# Nanobody mutations against excinuclease ABC subunit C

Target, bacterial excinuclease ABC subunit C (possibly a single domain): MFFYIYVLESIKDGKRYIGYTNNLKKRIEEHKKGMSFSTKFRLPFELAYFEGCKNIEDAKRRENYLKTTQGRRFLGLRLQEHKRHKTAFGSGS

Starting nanobody, numbered sequentially along the chain: QVQLVESGGRLVQTGGSLRLSCAASGDTFSDYDMGWFRQAPGKEREFVAAISRDGSRTYYADSVAGRFTISRDNAKNTVALQMNSLKPEDTAIYYCAAERDSYDGDLKDYWGQGTQVTVSS

Predicted starting complex, target first:
């Protein structure tokens, strides 16, 4: 059984939301339907990234890390081509 | 497993102010996004305000925007709702809510018992 750490990016504010779950599809649909008061007013979101591991404590530690300044830097480097591609199409540049 | 206890609800006159407080225990408070909801008699529970777990973002229902302010103190494990310019329509039981992701595939939310706010004409 995998535990997933996932990263949503708000189209509305351009900022991230980071969470974890053992059912990624269900959790993403819950956010999209406005079932979370934590994300409801930041809709819509795009799923930008996820990782999986087999131990819940590893997933929890990873979620906390990705919320730090160091984790934000990791995500910036990890997603640099996705962000460059998205900026090129989204801005018309 | 977080437990929430609201306080501060009472009777106030129209135009008055009131501060609600919610104390959290039993888990790591800084892992939770926090919110306030209210329910008037015979009506559905409605969203009032929310604050992100690091305190950097706040959100308000249109009916209270500009009058209510949510804040949190992660060192004291509390969230507060400052209510100004109160109206009779603000009369309700006010609930503190906490939300986090969970490993079992379900979003987890937790609720206090509520505190009664009554705004008289």
């Amino acid at each position: 059984m995998f535990f997933y750490i996932y990263v949503l990016e708000s189209i509305k504010d351009g900022k991230r939301y980071i969470g974890y779950t053992n059912n990624l599809k269900k959790r993403i649909e819950e956010h999209k339907k406005g079932m979370s008061f934590s994300t409801k007013f930041r809709l819509p979101f795009e799923l930008a990234y996820f990782e999986g591991c087999k131990n819940i404590e590893d997933a929890k530690r990873r979620e906390n890390y990705l919320k730090t300044t160091q984790g934000r830097r990791f995500l910036g480097l990890r997603l640099q081509e996705h962000k460059r591609h998205k900026t090129a199409f989204g801005s018309g540049s | 497993q977080v437990q929430l206890v609201e306080s501060g609800g009472r009777l106030v006159q129209t135009g008055g102010s009131l501060r609600l407080s919610c104390a959290a225990s039993g888990d790591t408070f800084s892992d939770y996004d926090m919110g306030w909801f209210r329910q008037a008699p015979g009506k559905e529970r409605e969203f009032v305000a929310a604050i992100s777990r690091d305190g950097s973002r706040t959100y308000y229902a249109d009916s209270v925007a500009g009058r209510f302010t949510i804040s949190r103190d992660n060192a004291k494990n509390t969230v507060a709702l400052q209510m100004n310019s109160l109206k009779p329509e603000d009369t309700a039981i006010y609930y503190c809510a906490a939300e986090r992701d969970s490993y079992d595939g379900d979003l987890k939310d937790y609720w206090g018992q509520g505190t009664q706010v009554t705004v008289s004409s």

Every structure and every change in binding described here is a computed prediction, and none has been confirmed by measurement.

Trial 1. The takeaway for L107E is that predicted binding deteriorates relative to the starting design, our first incumbent. L107, in the binder's CDR3, packs against target R27, E30 and S36. The variant has no reliable pose, so its contacts are unknown. Glutamate gives up a hydrophobic side chain and would put a negative charge near target E30, and either could explain the loss.

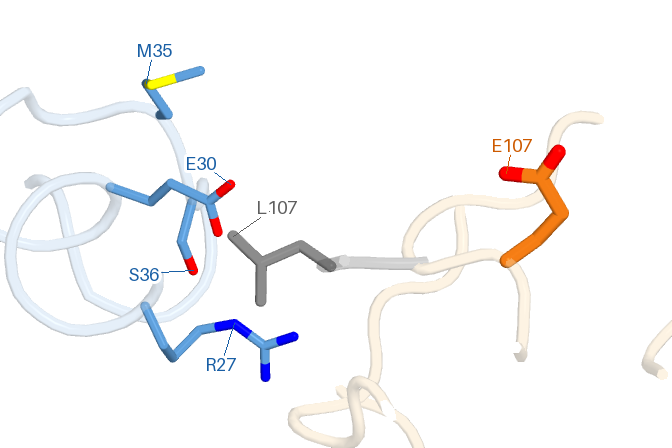
L107E, laid onto the earlier design's pose beside target R27, E30, M35 and S36, with the old side chain gray, the new one orange and target residues blue. These views use one predicted model apiece and draw its polar contacts as dashes; the description keeps to bonds found in a majority of the models.

Trial 2. If R100E is engineered into the binder, the target is expected to find it an essentially unchanged partner. R100, in CDR3, hydrogen-bonds to target Y20 but also sits near the like charge of target K60. Glutamate makes no lasting contact. The lost bond and the relieved repulsion may cancel, or neither may matter much. The incumbent stays.

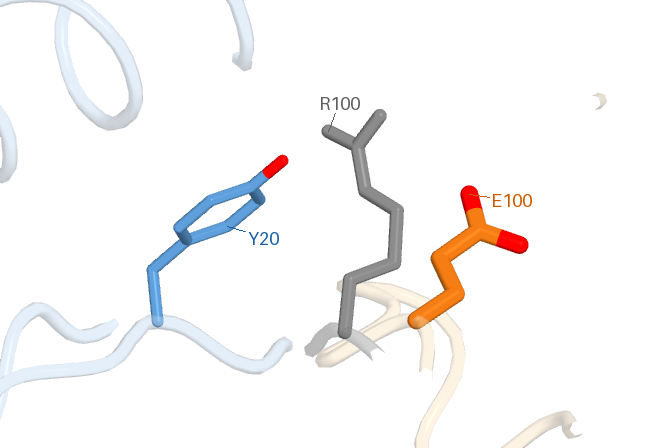
R100E beside target Y20.

Trial 3. For E99Y, the predicted call is worse. E99, in CDR3, packs against S36 and F37 of a target loop and hydrogen-bonds to the side chains of S36 and S38 and the backbone of F37 and S38. With tyrosine, the complex cannot be placed with confidence. A bulky ring probably cannot stand in for a carboxylate that accepts hydrogen bonds from several directions.

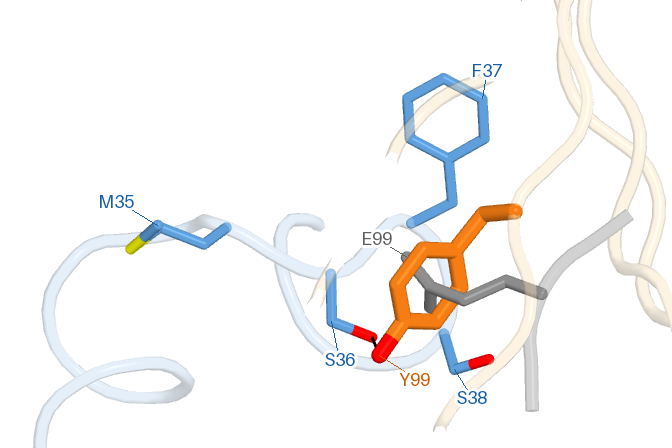
E99Y beside target M35, S36, F37 and S38.

Trial 4. With E99Q, modelled binding deteriorates. Glutamine is nearly the size of glutamate, but it is neutral and swaps an accepting oxygen for a donating NH2. No dependable pose emerges to compare with the original bonds to target S36, F37 and S38. The result suggests that the loop needs more than a polar group of suitable length.

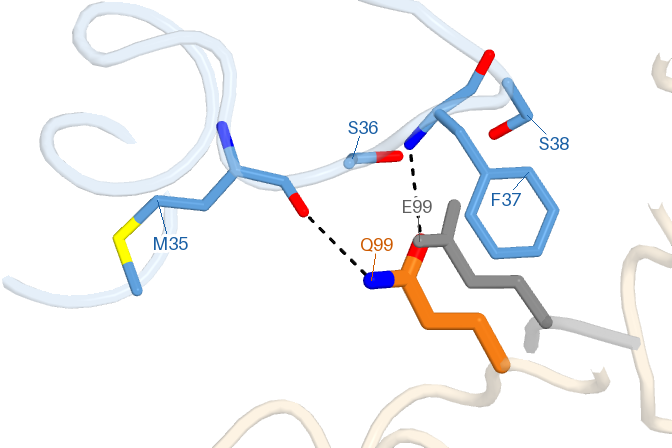
E99Q beside target M35, S36, F37 and S38.

Trial 5. Put G35R into the binder, and the target is predicted to find it a far looser partner. G35, in CDR1, only grazes target F37, and the variant yields no trustworthy pose. Glycine has no side chain, so it may leave room for the target's ring that a long, charged arginine would take away. The starting design remains the incumbent.

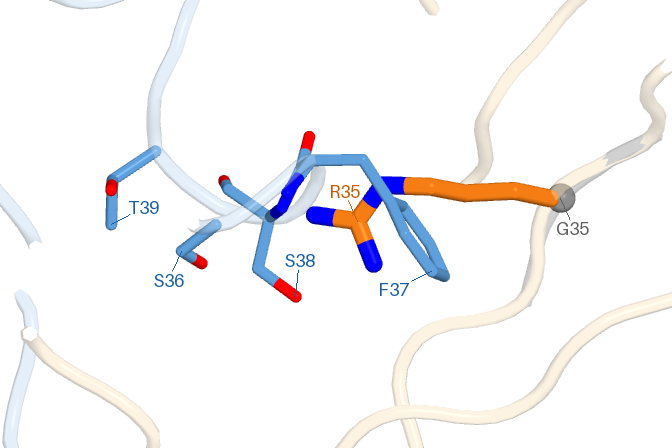
G35R, laid onto the earlier design's pose beside target S36, F37, S38 and T39.

Trial 6. For S102A/L107I/D109H, all in CDR3, the computed call is better. S102 only brushes target Y20, T21 and R27, whereas A102 hydrogen-bonds to R27 through its backbone. I107 keeps the leucine's packing on target R27, E30 and S36. D109 has no stable contact, but H109 packs on target F37.

The neighbors shift too. Binder Y103 gains packing on target T21 and N22 and a backbone hydrogen bond to T21, while binder Y103 and G105 each lose a backbone bond to N22. Binder R100 no longer sits close to target K60. The loop may be better seated overall, though no single mutation can take the credit. This variant becomes the incumbent.

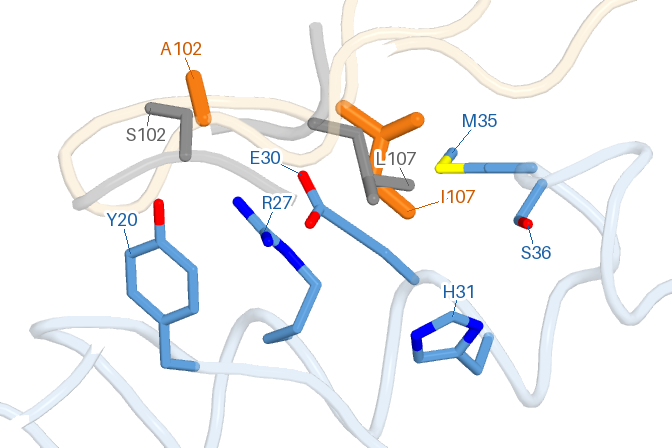
L107I and S102A beside target Y20, R27, E30, H31, M35 and S36.

Trial 7. The takeaway for D101I/A102I/Y103F is that predicted binding holds steady. In CDR3, I101 trades the aspartate's hydrogen bond to target Y17 and salt bridge with R27 for packing on R27. I102 keeps the backbone bond to R27. F103 retains most of the tyrosine's contacts but no longer packs on target T21. Binder A50 and I107 also lose their packing on target F37 and R27, respectively. Gains and losses may be offsetting each other, and the incumbent stays.

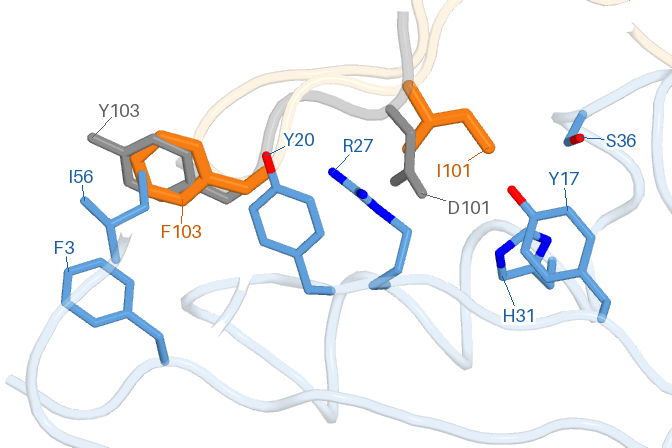
Y103F and D101I beside target F3, Y17, Y20, R27, H31, S36 and I56.

Trial 8. With R57F, the target is expected to find the binder a tighter partner. In the incumbent, R57 of CDR2 packs on target K15, bringing positive charges together. Phenylalanine removes that repulsion and packs on both K15 and R42. Nearby, binder Y59 gains hydrogen bonds to target K12 and the backbone of F41. Lysine and arginine have long hydrocarbon stems, which probably makes a neutral ring a good partner here. R57F joins the incumbent.

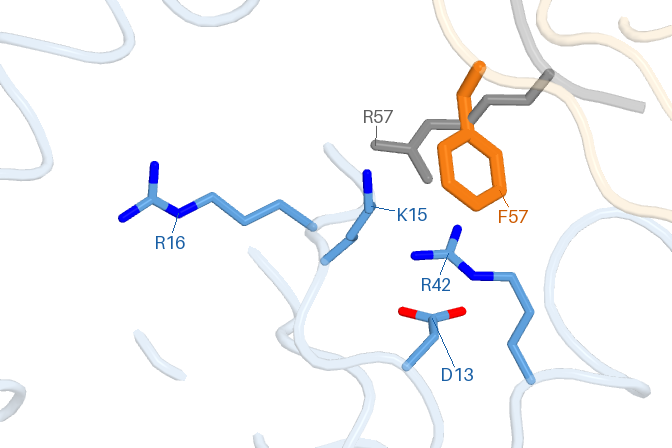
R57F beside target D13, K15, R16 and R42.

Trial 9. For E99Q on the updated incumbent, the predicted call is far worse. This time there is a pose, and glutamine keeps the glutamate's hydrogen bonds and packing at target S36, F37 and S38. Elsewhere, binder R100 nears target K60 again and binder Y103 stops packing on target T21. These shifts hardly explain so large a drop. A plausible inference is that a charged acceptor makes stronger bonds than a neutral amide does.

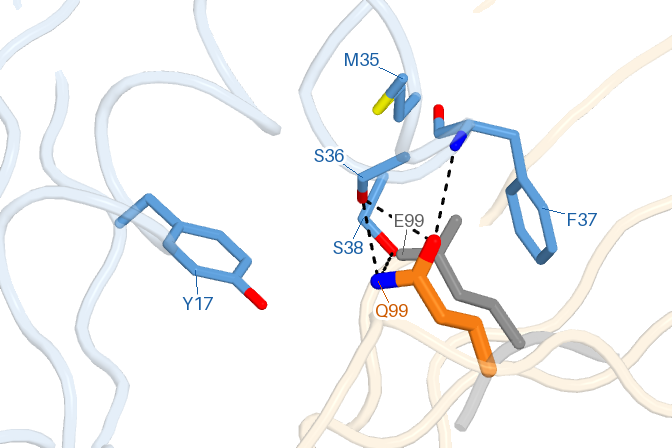
E99Q beside target Y17, M35, S36, F37 and S38.

Trial 10. With D101G/Y103Q/I107W, computed binding deteriorates sharply. G101 loses the hydrogen bond to target Y17 and scarcely reaches R27. Y103 spreads across target F3, Y20, T21, N22 and I56, but Q103 packs only on N22 and loses the backbone bonds to T21 and N22. W107 reaches target H31 and M35 while leaving E30, and binder D106 loses its salt bridge with target K26. Losing the ring at 103 is a likely contributor, but the three effects cannot be separated.

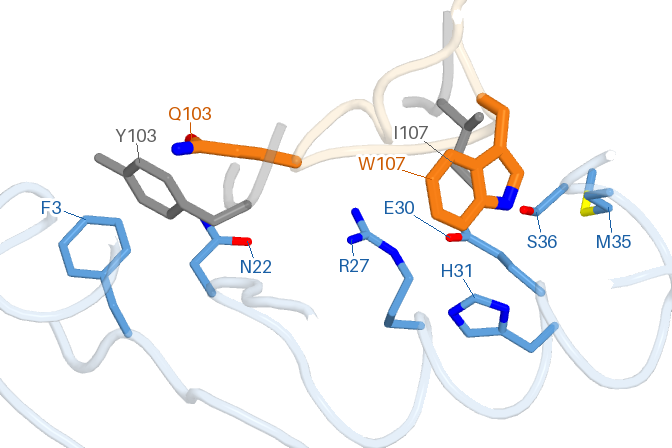
Y103Q and I107W, with the old binder laid onto the new pose, beside target F3, N22, R27, E30, H31, M35 and S36.

Trial 11. If D101I is introduced alone, the target is predicted to find the binder a tighter partner. Isoleucine gives up the hydrogen bond to target Y17 and keeps the packing on R27. Binder E99 regains its bond to the backbone of target S38, while binder I107 stops packing on R27. Burying an aspartate means stripping away its water, a cost that its polar contacts may not repay here. D101I joins the incumbent. Its benefit may have been masked in trial 7 by the accompanying mutations or the different background.

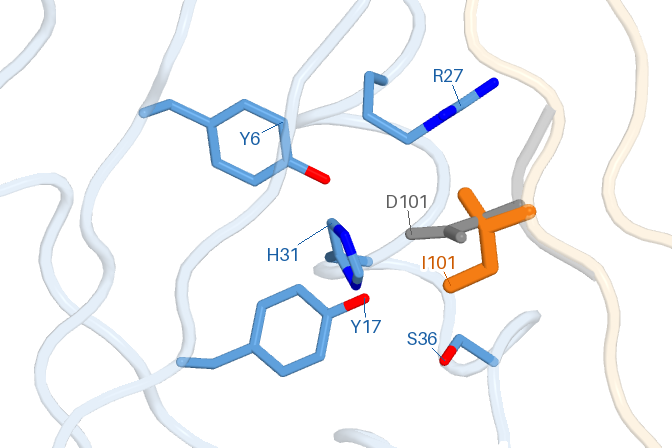
D101I beside target Y6, Y17, R27, H31 and S36.

Trial 12. For A97V, the modelled call is no real difference. At this position at the base of CDR3, alanine and valine both pack on target F37. The slightly larger side chain seems to fit without finding a new partner, and the incumbent keeps its alanine.

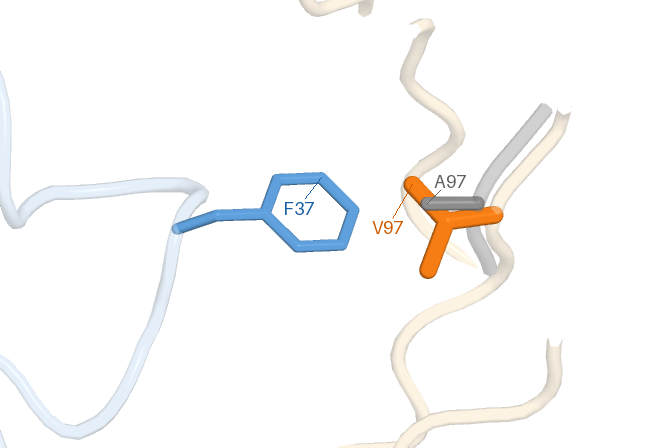
A97V beside target F37.

Trial 13. The takeaway for Y59F/D104E/I107F is that predicted binding deteriorates. In CDR2, F59 still packs on target F41 and R42, but without a hydroxyl it loses the bonds to K12 and the F41 backbone. In CDR3, position 104 stays at the fringe of the interface. F107 adds target R27 and H31 to the isoleucine's contacts with E30, M35 and S36, while binder I101 loses its packing on R27. The missing hydroxyl or crowding at 107 could be responsible. Either way, touching more residues does not guarantee a gain.

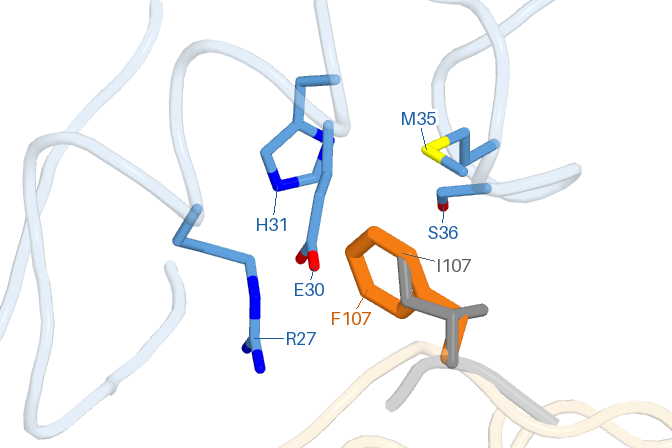
I107F beside target R27, E30, H31, M35 and S36.

Trial 14. If E99Q goes into the incumbent that now carries I101, the target is expected to find it a far looser partner. Glutamine keeps most of the contacts with the target loop but loses the hydrogen bond to the S38 backbone. Binder H109 gains a bond to the backbone of target M35, evidently without making up the difference. Glutamine has now fared poorly in three backgrounds, which points to the carboxylate itself.

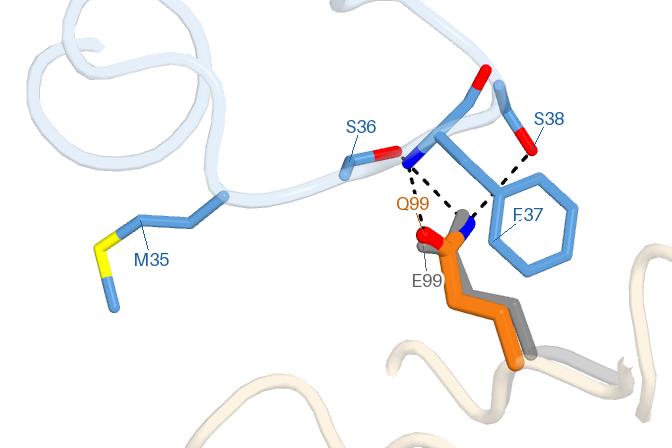
E99Q beside target M35, S36, F37 and S38.

Trial 15. For R53D, the computed call is about the same. R53, in CDR2, forms a salt bridge with target E63 while lying near the like charge of K67. Aspartate forms a salt bridge with K67 instead. Because this target helix offers both charges, reversing the binder's charge seems simply to exchange partners. The incumbent keeps R53.

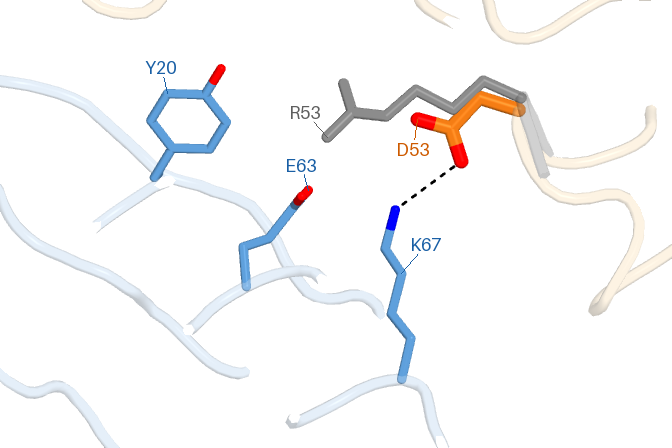
R53D beside target Y20, E63 and K67.

Trial 16. With M34F/D54Y/Y103H, modelled binding deteriorates. In CDR1, F34 makes only the same glancing contact with target F37 as methionine. In CDR2, D54 hardly meets target K67, whereas Y54 packs on it and hydrogen-bonds to E63. H103 keeps the tyrosine's backbone bonds and most of its packing, except on target N22. The binder's framework F37 also loses contact with target F41. The smaller, more polar ring at 103 or the added bulk at 34 might outweigh the new contacts, but the cause is unresolved.

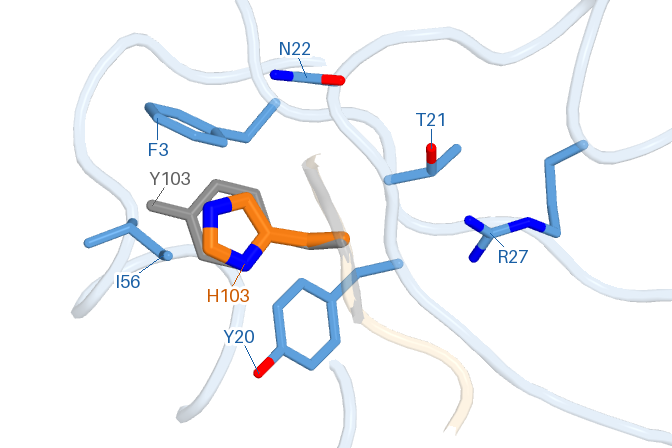
Y103H beside target F3, Y20, T21, N22, R27 and I56.

Trial 17. Add E99Y to the current incumbent, and the target is predicted to find it a far looser partner. As in trial 3, the glutamate's network with target S36, F37 and S38 gives way to a complex with no reliable pose. The gains elsewhere in the binder apparently cannot compensate for tyrosine here.

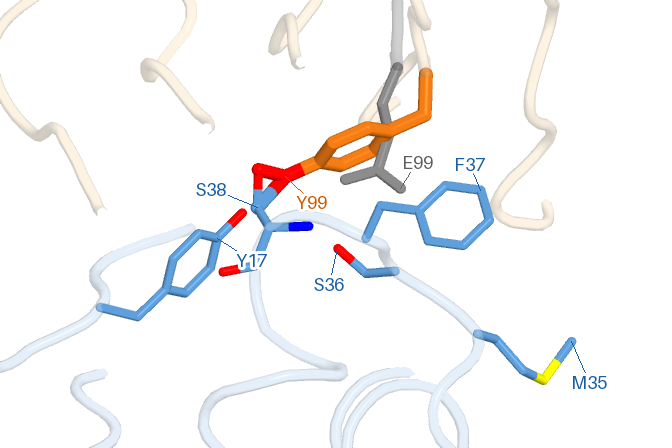
E99Y beside target Y17, M35, S36, F37 and S38.

Trial 18. For Y59V/A97I/E99V, the predicted call is far worse. The variant cannot be positioned with confidence, so only the old contacts can guide us. Valine lacks the ring and hydroxyl that Y59 presents to target K12, F41 and R42, and isoleucine adds bulk where A97 meets target F37. A valine side chain at 99 cannot hydrogen-bond to the target loop. Earlier results make E99V a strong suspect, although it is not isolated here.

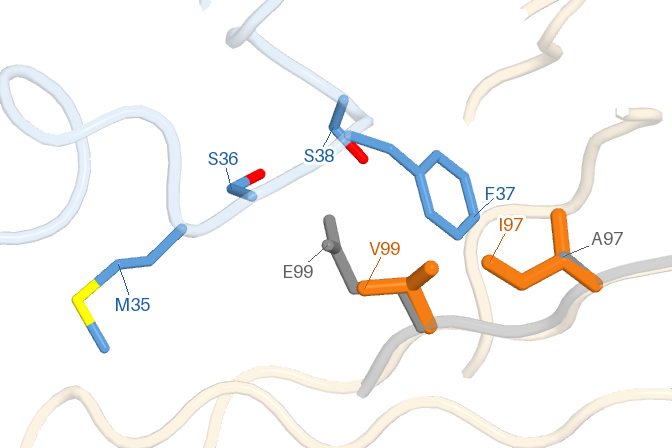
E99V and A97I, laid onto the earlier design's pose beside target M35, S36, F37 and S38.

Trial 19. The takeaway for E99L is that computed binding deteriorates sharply. Leucine still packs on target S36 and F37, but all of the glutamate's hydrogen bonds to the loop disappear. Filling the space is apparently not enough, probably because the loop's hydroxyls and backbone NH groups are left without their partner. The incumbent stays.

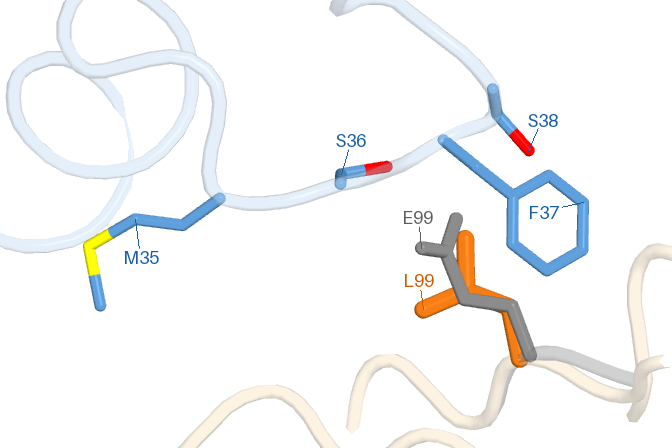
E99L beside target M35, S36, F37 and S38.

The best design overall carries R57F/D101I/S102A/L107I/D109H, from trials 6, 8 and 11. It is predicted to bind far better than the starting design, and its interface is modelled with confidence.

Final nanobody: QVQLVESGGRLVQTGGSLRLSCAASGDTFSDYDMGWFRQAPGKEREFVAAISRDGSFTYYADSVAGRFTISRDNAKNTVALQMNSLKPEDTAIYYCAAERIAYDGDIKHYWGQGTQVTVSS

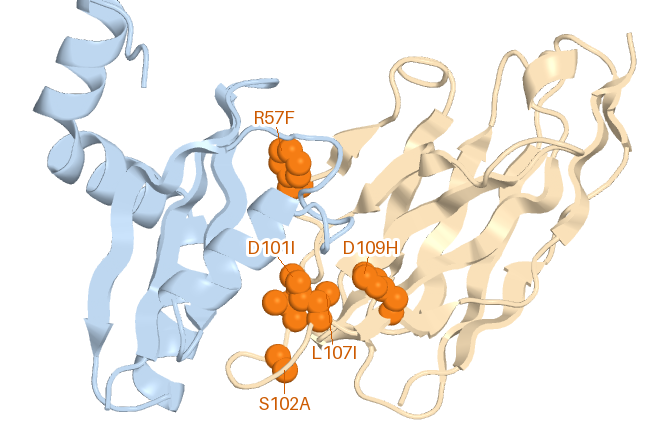
The whole final complex, with the target pale blue, the binder pale orange and the side chains that differ from the start shown as orange spheres.

What does this target want from a binder? Above all, the predictions favor glutamate at binder position 99, bonding to the target's S36–S38 loop. Glutamine, tyrosine and leucine all do worse there. Next to it, target F37 is enclosed by binder F37, A50, A97 and H109. Alanine or valine serves at 97, and glycine is strongly preferred to arginine at 35.

Along the rest of CDR3, the predictions favor isoleucine over aspartate at 101, against target R27, and a medium-sized aliphatic residue at 107, near target E30 and S36. An aromatic ring at 103 covers target F3, Y20 and I56, and tyrosine is the best-supported choice. In CDR2, they favor phenylalanine at 57 against target K15 and R42, alongside a tyrosine at 59 whose hydroxyl can reach target K12 and the F41 backbone. Charge reversal at binder 53 or 100 makes little predicted difference.

The predictions argue against replacing binder E99, crowding position 35, placing an acid at 107 or keeping a positive charge at 57. Large rings at 107, polar replacements at 103 and loss of the hydroxyl at 59 also deserve caution, although each appears only in combinations with weaker predicted binding and was never tried alone.